Sequence changes in a nanobody directed at the Arabidopsis molybdopterin synthase sulfur carrier subunit

Target, molybdopterin synthase sulfur carrier subunit: MDKEVTKIESDDTSSVEIKVLLFARARELTGVPDLTLKMPSGSTTQKCLDELVLKFPSLEEVRSCVVLALNEEYTTDSAIVQHRDELAIIPPISGG

Starting nanobody (both chains numbered sequentially): QVQLVESGGGLAKPGGSLRLSCVATGTLFNIVRMGWYRQAPGKDRELVAEILDDGSTYYADSVKGRFTISRDDAKNAVYLQMSDLKSEDTAVYYCNIVDSPDPYVIINPKDYWGQGTRVTVSS

The predicted pose of the binder on its target:
Amino acid sequence: MDKEVTKIESDDTSSVEIKVLLFARARELTGVPDLTLKMPSGSTTQKCLDELVLKFPSLEEVRSCVVLALNEEYTTDSAIVQHRDELAIIPPISGG
Amino acid sequence: QVQLVESGGGLAKPGGSLRLSCVATGTLFNIVRMGWYRQAPGKDRELVAEILDDGSTYYADSVKGRFTISRDDAKNAVYLQMSDLKSEDTAVYYCNIVDSPDPYVIINPKDYWGQGTRVTVSS
């Protein structure tokens, strides 16, 4: 916690909300087709995936083989997510 | 039952100011996000501003520097201070509140909308 408590100012905040779309096996493993994830500002797509696996340990099954898309464009694990971005988690279909 | 009551709309001249208010009543878990949207005649509803439960704020480019969103969690209220109003700000303004049992991993949240308050800016 903070020592001096503070709230005096600050409202420059440091979090974003992103929408996570879960396809195929990822949907099955989590039980939902989508969710919203609150992340620190400056988070990468990899950090978002790490957080998802923390919250849904079953996603470990597919974490190394998923393809990520950000706002309908394939992306890498190092892209920075912005508020209201849509991050799609796309495991391979069949064959694993 | 959750109810949202918006107020503060009306007629303004270009360069003028208005302050919109929205108060939620009813049973809520965590109001993870509050926001204002607007819909002008013949156009789609668009985001104007939103504020998260940690105070993070986000604004549409068209209103940055002119509008300020704030929230009062003791009253379950969200406000929009509008300054330097322009004719393109004419619209019905809707407040939106998103309620979720988990504030970090949000699944199937309760999404509440007000009935709207009209803002008209005319020269």

All structures and binding outcomes described here were predicted by computation, and none was measured.

Variant 1. D54S/P103Y was made in the starting design, the first lead, whose Asp54 (CDR2) hydrogen-bonded to target Ser15 and whose Pro103 (CDR3) grazed target Lys38. The pair was predicted to weaken binding. Ser54 kept the hydrogen bond and Tyr103 made little contact, but the pose shifted and binder Tyr104 no longer packed against Lys38. Either change could have been responsible.

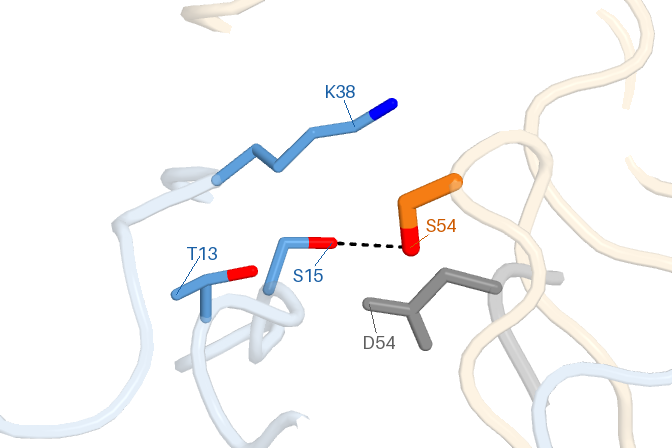
D54S near target Thr13, Ser15 and Lys38, with the old side chain gray, the new one orange and target residues blue. Here and below, any dashes link polar atoms that lie close in one sampled model; the text counts only contacts that most of the models share.

Variant 2. E50Q altered a CDR2 glutamate that formed a salt bridge with target Arg84 and a hydrogen bond with target His83. Predicted binding weakened sharply, and no reliable pose emerged. Glutamine is similar in size and can still hydrogen-bond, so the missing negative charge was the likely cause.

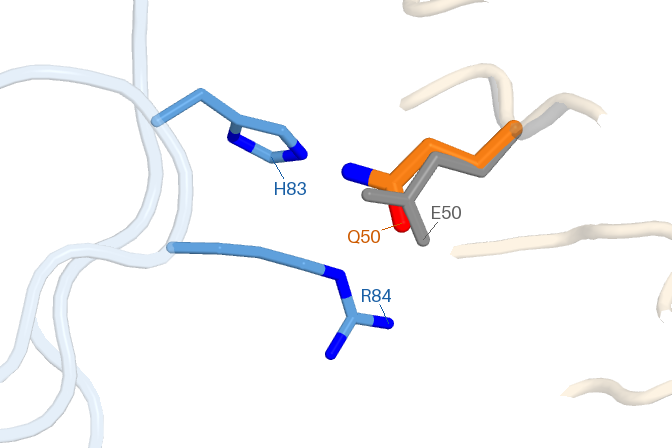
E50Q overlaid on the earlier pose, with target His83 and Arg84.

Variant 3. Y58F removed the hydroxyl from a CDR2 tyrosine that hydrogen-bonded to the backbone of target Ser15 and rested against His83. This was predicted to strengthen binding, and the variant became the current lead. Phe58 packed against target Val16 and His83, suggesting that the site suited a nonpolar ring and that the hydrogen bond was dispensable.

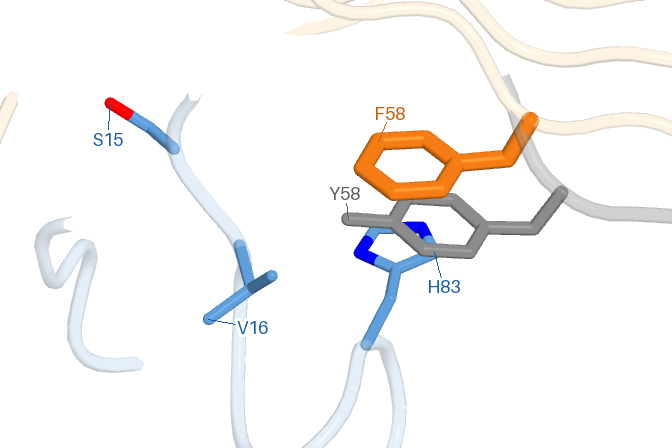
Y58F with target Ser15, Val16 and His83.

Variant 4. F58R replaced the ring lying against target Val16 and His83. A large weakening of binding was predicted, and the binder could not be placed with confidence. Arginine probably packed less well and brought an unwelcome positive charge near target Arg84.

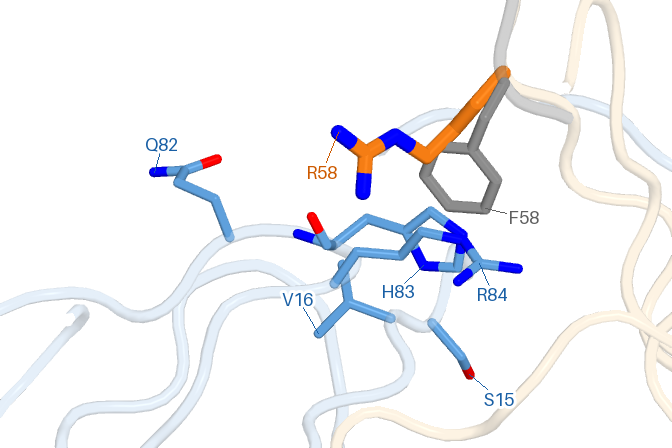
F58R overlaid on the earlier pose, with target Val16, His83 and Arg84.

Variant 5. V32I enlarged a CDR1 residue that only brushed target Glu17. The change was predicted to weaken binding greatly. Ile32 made the same marginal contact, so the interface offered no explanation.

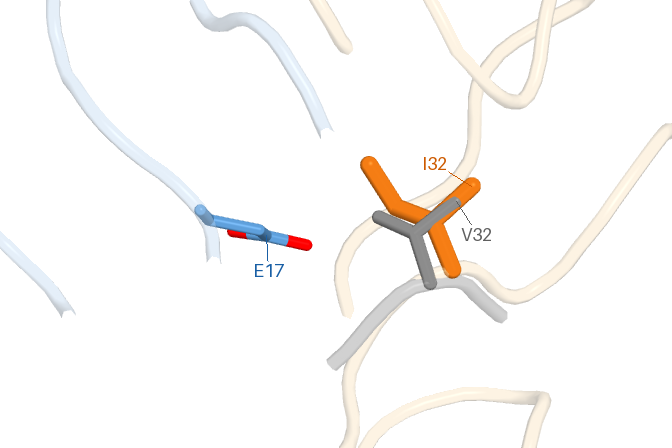
V32I with target Glu17.

Variant 6. I106V shortened a CDR3 residue that packed against target Thr36 and shared a backbone hydrogen bond with it. Binding was predicted to weaken. Val106 kept both interactions, although binder Arg33 stopped packing against target Glu17. The smaller side chain may have filled the site less completely.

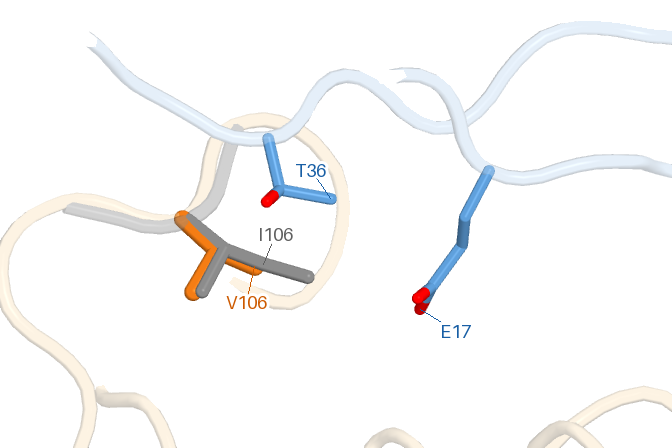
I106V with target Glu17 and Thr36.

Variant 7. S56D placed an acid in CDR2, where serine had hydrogen-bonded to the backbone of target Ser15. The predicted result was much weaker binding. Asp56 hydrogen-bonded to target Thr13, Ser14 and Ser15, and the pose shifted. Binder Leu47 and Phe58 reached target Ile8, and Asp54 paired with target Lys38. However, binder Arg33 and Leu52 lost their packing on Glu17 and Val16, and binder Asp102 lost a salt bridge to target Lys55. The new contacts apparently did not make up for those displaced.

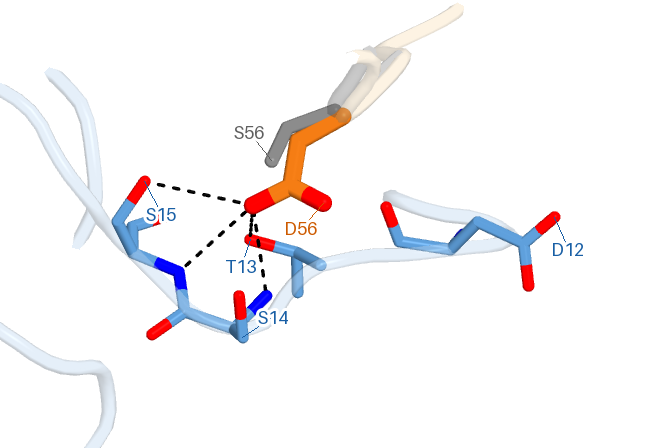
S56D with target Asp12 to Ser15, the earlier binder overlaid on the new pose.

Variant 8. L28F changed a CDR1 residue that had no consistent contact with the target. Binding was predicted to strengthen, and the change joined Y58F in the current lead. Phe28 made no consistent contact either, so any benefit was presumably indirect, perhaps through the shape of the loop.

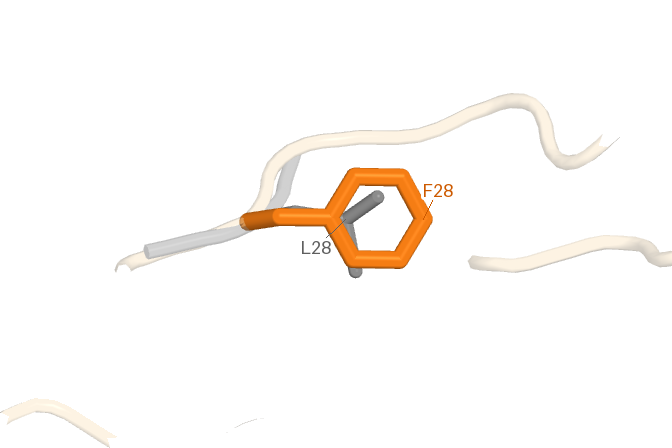
L28F with the earlier binder overlaid on the new pose and no target residue near enough to draw.

Variant 9. R33Y replaced a CDR1 arginine that packed against target Glu17 and formed a salt bridge with it, while lying near the like charge of target Arg84. It was predicted to weaken binding. Tyr33 hydrogen-bonded to Arg84 in a shifted pose, where binder Glu50 and Leu52 packed against His83 but Leu52 left Val16. The salt bridge was probably worth more than relief from the repulsion.

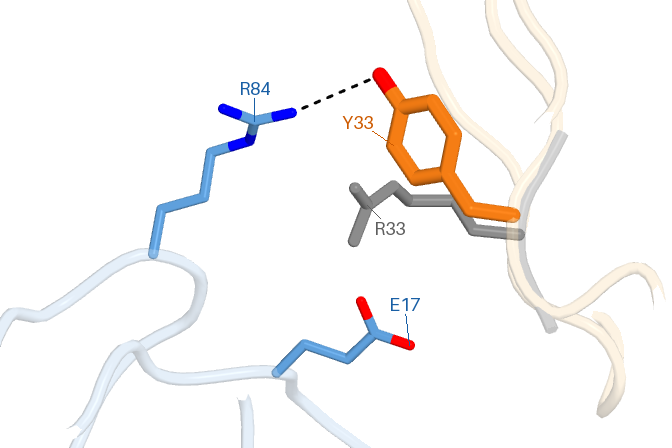
R33Y with target Glu17 and Arg84.

Variant 10. I106L exchanged the isoleucine against target Thr36 for its isomer. Predicted binding was essentially unchanged, and the current lead was kept. Leu106 preserved the packing and backbone hydrogen bond, suggesting that side-chain size mattered more here than branching.

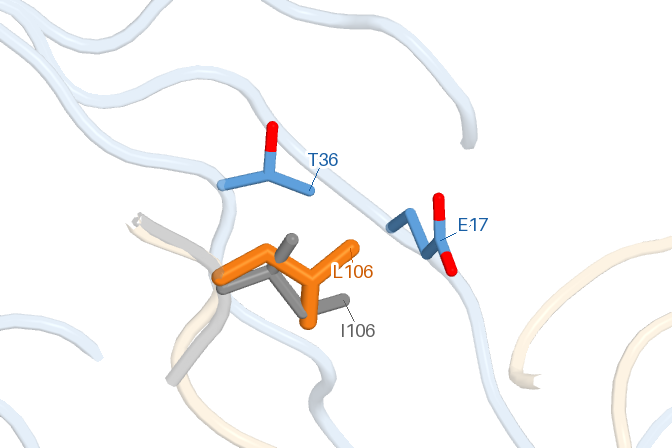
I106L with target Glu17 and Thr36.

Variant 11. E50F/S56Q changed two CDR2 residues: Glu50, which engaged target His83 and Arg84, and Ser56, which in the current lead hydrogen-bonded to target Thr13, Ser14 and Ser15. Together they were predicted to weaken binding severely, leaving no dependable pose. Loss of the charge at position 50 may have sufficed, as in variant 2, but the contribution of Gln56 could not be separated.

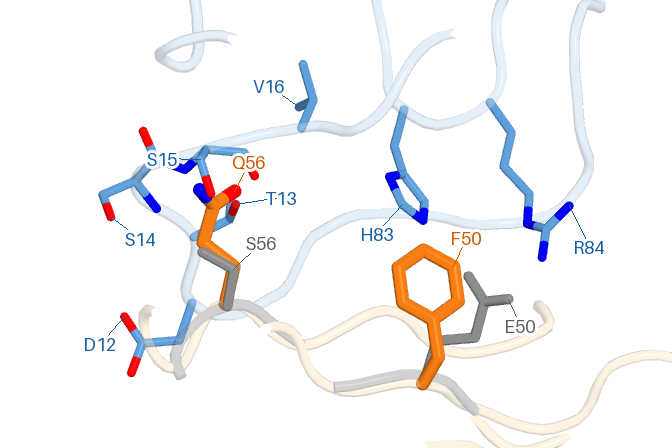
E50F/S56Q overlaid on the earlier pose, with target Asp12 to Val16, His83 and Arg84.

Variant 12. Y104F removed the hydroxyl from a CDR3 residue that packed against target Lys38 and hydrogen-bonded to it, backbone to backbone. The prediction showed no appreciable change in binding, and the variant was not carried forward. Phe104 retained both contacts, so the hydroxyl appeared to contribute little.

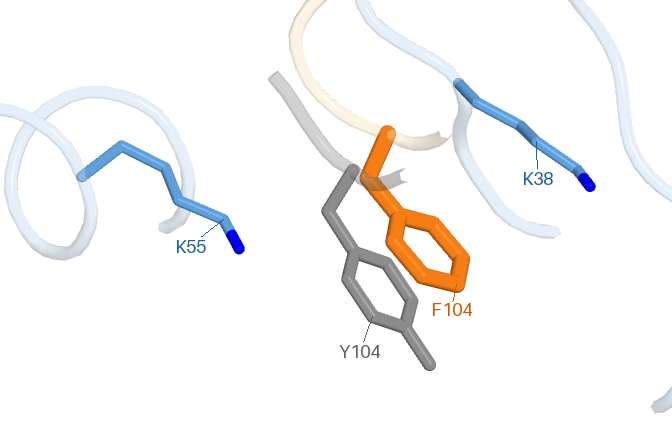
Y104F with target Lys38 and Lys55.

Variant 13. V98E/I106L combined two CDR3 changes, at a valine without lasting target contact and at the isoleucine paired with target Thr36. The combination was predicted to strengthen binding, and both changes entered the current lead. Leu106 kept the Thr36 contacts, and binder Glu50 gained packing against His83. Because I106L alone had been neutral, the gain probably depended on Glu98. Its only evident interaction, a like-charge approach to target Glu17, did not explain the benefit.

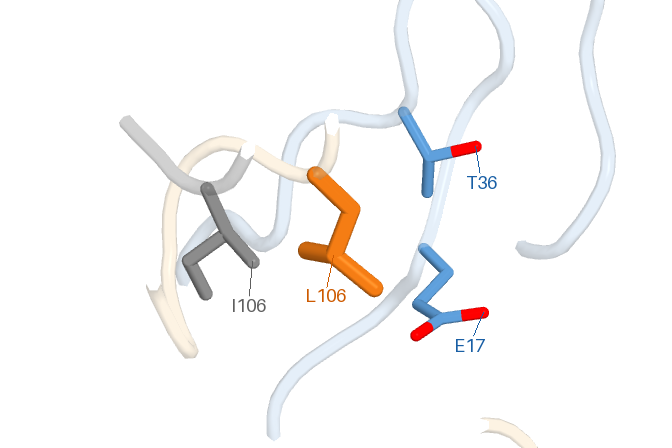
I106L, one of the two changes, with target Glu17 and Thr36.

Variant 14. L52F/D54S altered CDR2 at Leu52, which lay against target Ser15, Val16 and Glu17, and at Asp54, which hydrogen-bonded to Ser15. Binding was predicted to weaken greatly, and no pose could be trusted. Phenylalanine may have been too bulky against this strand, although neither change was tested alone and D54S had also been part of the unfavorable variant 1.

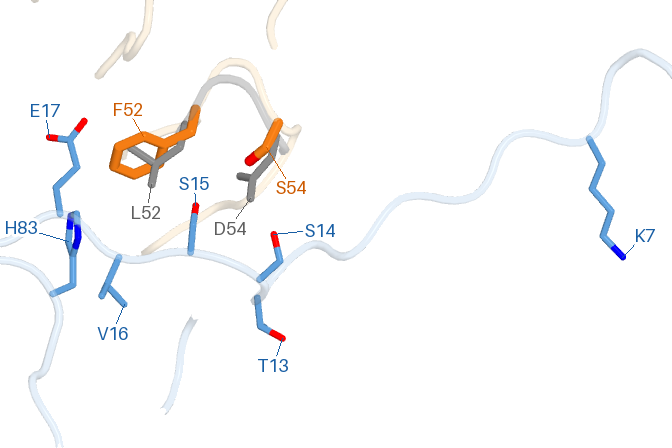
L52F/D54S with target Lys7, Thr13 to Glu17, and His83.

Variant 15. E50R reversed the charge of the residue that bridged to target Arg84 and both packed against and hydrogen-bonded to His83. Much weaker binding was predicted, without a credible pose. Arginine would be expected to repel Arg84, and all three replacements for Glu50 were consistent with a need for negative charge.

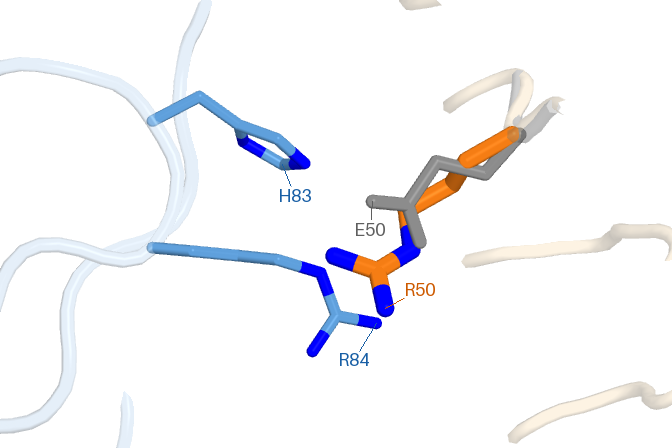
E50R overlaid on the earlier pose, with target His83 and Arg84.

Variant 16. L106S put a small polar residue in place of the leucine against target Thr36. This was predicted to weaken binding substantially. Ser106 kept the backbone hydrogen bond but lost the packing. Elsewhere, binder Leu52 left Ser15, while Leu47 and Phe58 reached target Ile8 and Phe58 also met Ser10. The trend from isoleucine and leucine through valine to serine suggested a need for nonpolar bulk.

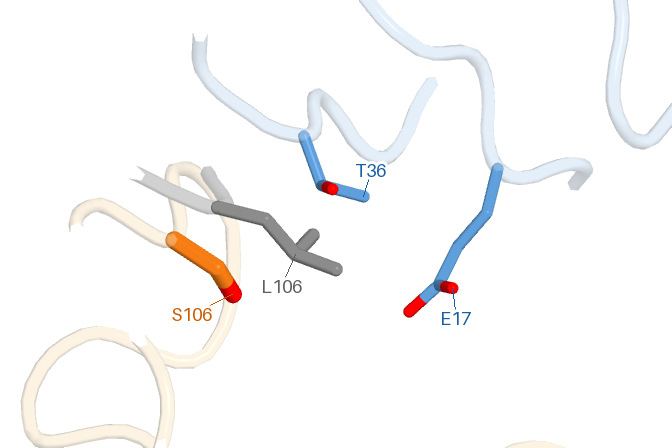
L106S with target Glu17 and Thr36.

Variant 17. Y104I replaced the aromatic ring that lay against target Lys38, at a position also bonded to that residue's backbone. Predicted binding stayed about level, and the change was not adopted. Ile104 kept the backbone hydrogen bond and packed against target Glu51 instead. As with Phe104, the main chain seemed to matter more than the particular hydrophobic side chain.

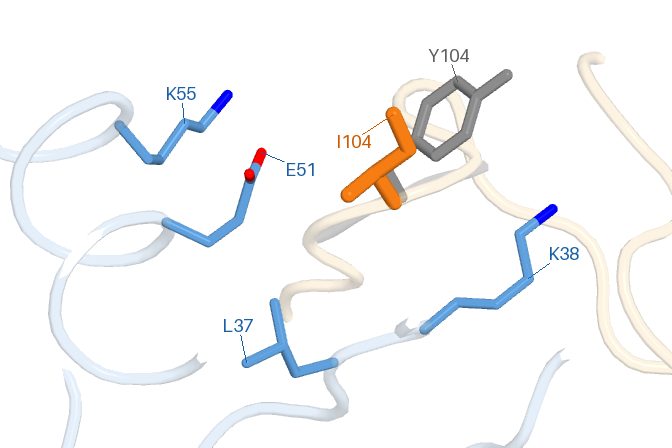
Y104I with target Leu37, Lys38, Glu51 and Lys55.

The best design overall was variant 13, carrying L28F/Y58F/V98E/I106L. It had a confidently modelled interface and was predicted to bind far more strongly than the starting nanobody.

Final sequence: QVQLVESGGGLAKPGGSLRLSCVATGTFFNIVRMGWYRQAPGKDRELVAEILDDGSTFYADSVKGRFTISRDDAKNAVYLQMSDLKSEDTAVYYCNIEDSPDPYVLINPKDYWGQGTRVTVSS

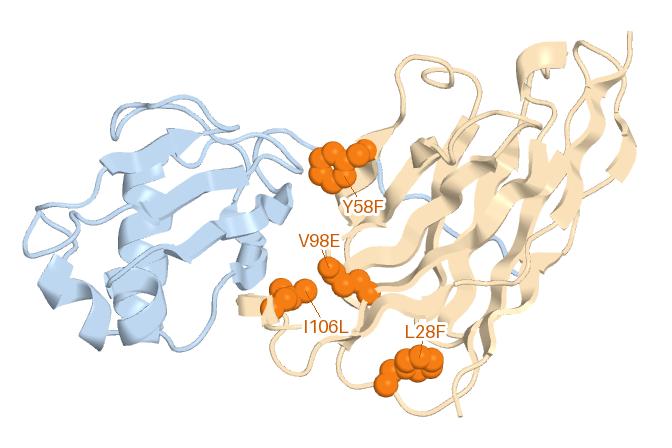
The final complex, with the target pale blue, the binder pale orange and side chains that differ from the start shown as orange spheres.

The predictions favored a binder that met two neighboring regions of this target. In the first, they favored glutamate at binder position 50 against target His83 and Arg84, arginine at 33 against Glu17, and a nonpolar ring at 58 against Val16 and His83. Leu52 and the small, polar Ser56 lined the strand around target Ser15. In the second, CDR3 paired through its backbone with target Thr36 and Lys38. Position 106 did best with leucine or isoleucine, whereas 104 accepted tyrosine, phenylalanine or isoleucine. Binder Val105 against target Leu35 and Lys55, and the salt bridges from binder Asp53 to Lys38 and Arg19 to Glu4, also formed part of the interface but were never varied. Phe28 and probably Glu98 helped for reasons the contacts did not reveal.

The predictions disfavored removing or reversing the charge at 50, as well as arginine at 58, tyrosine at 33, aspartate at 56, isoleucine at 32 and smaller side chains at 106.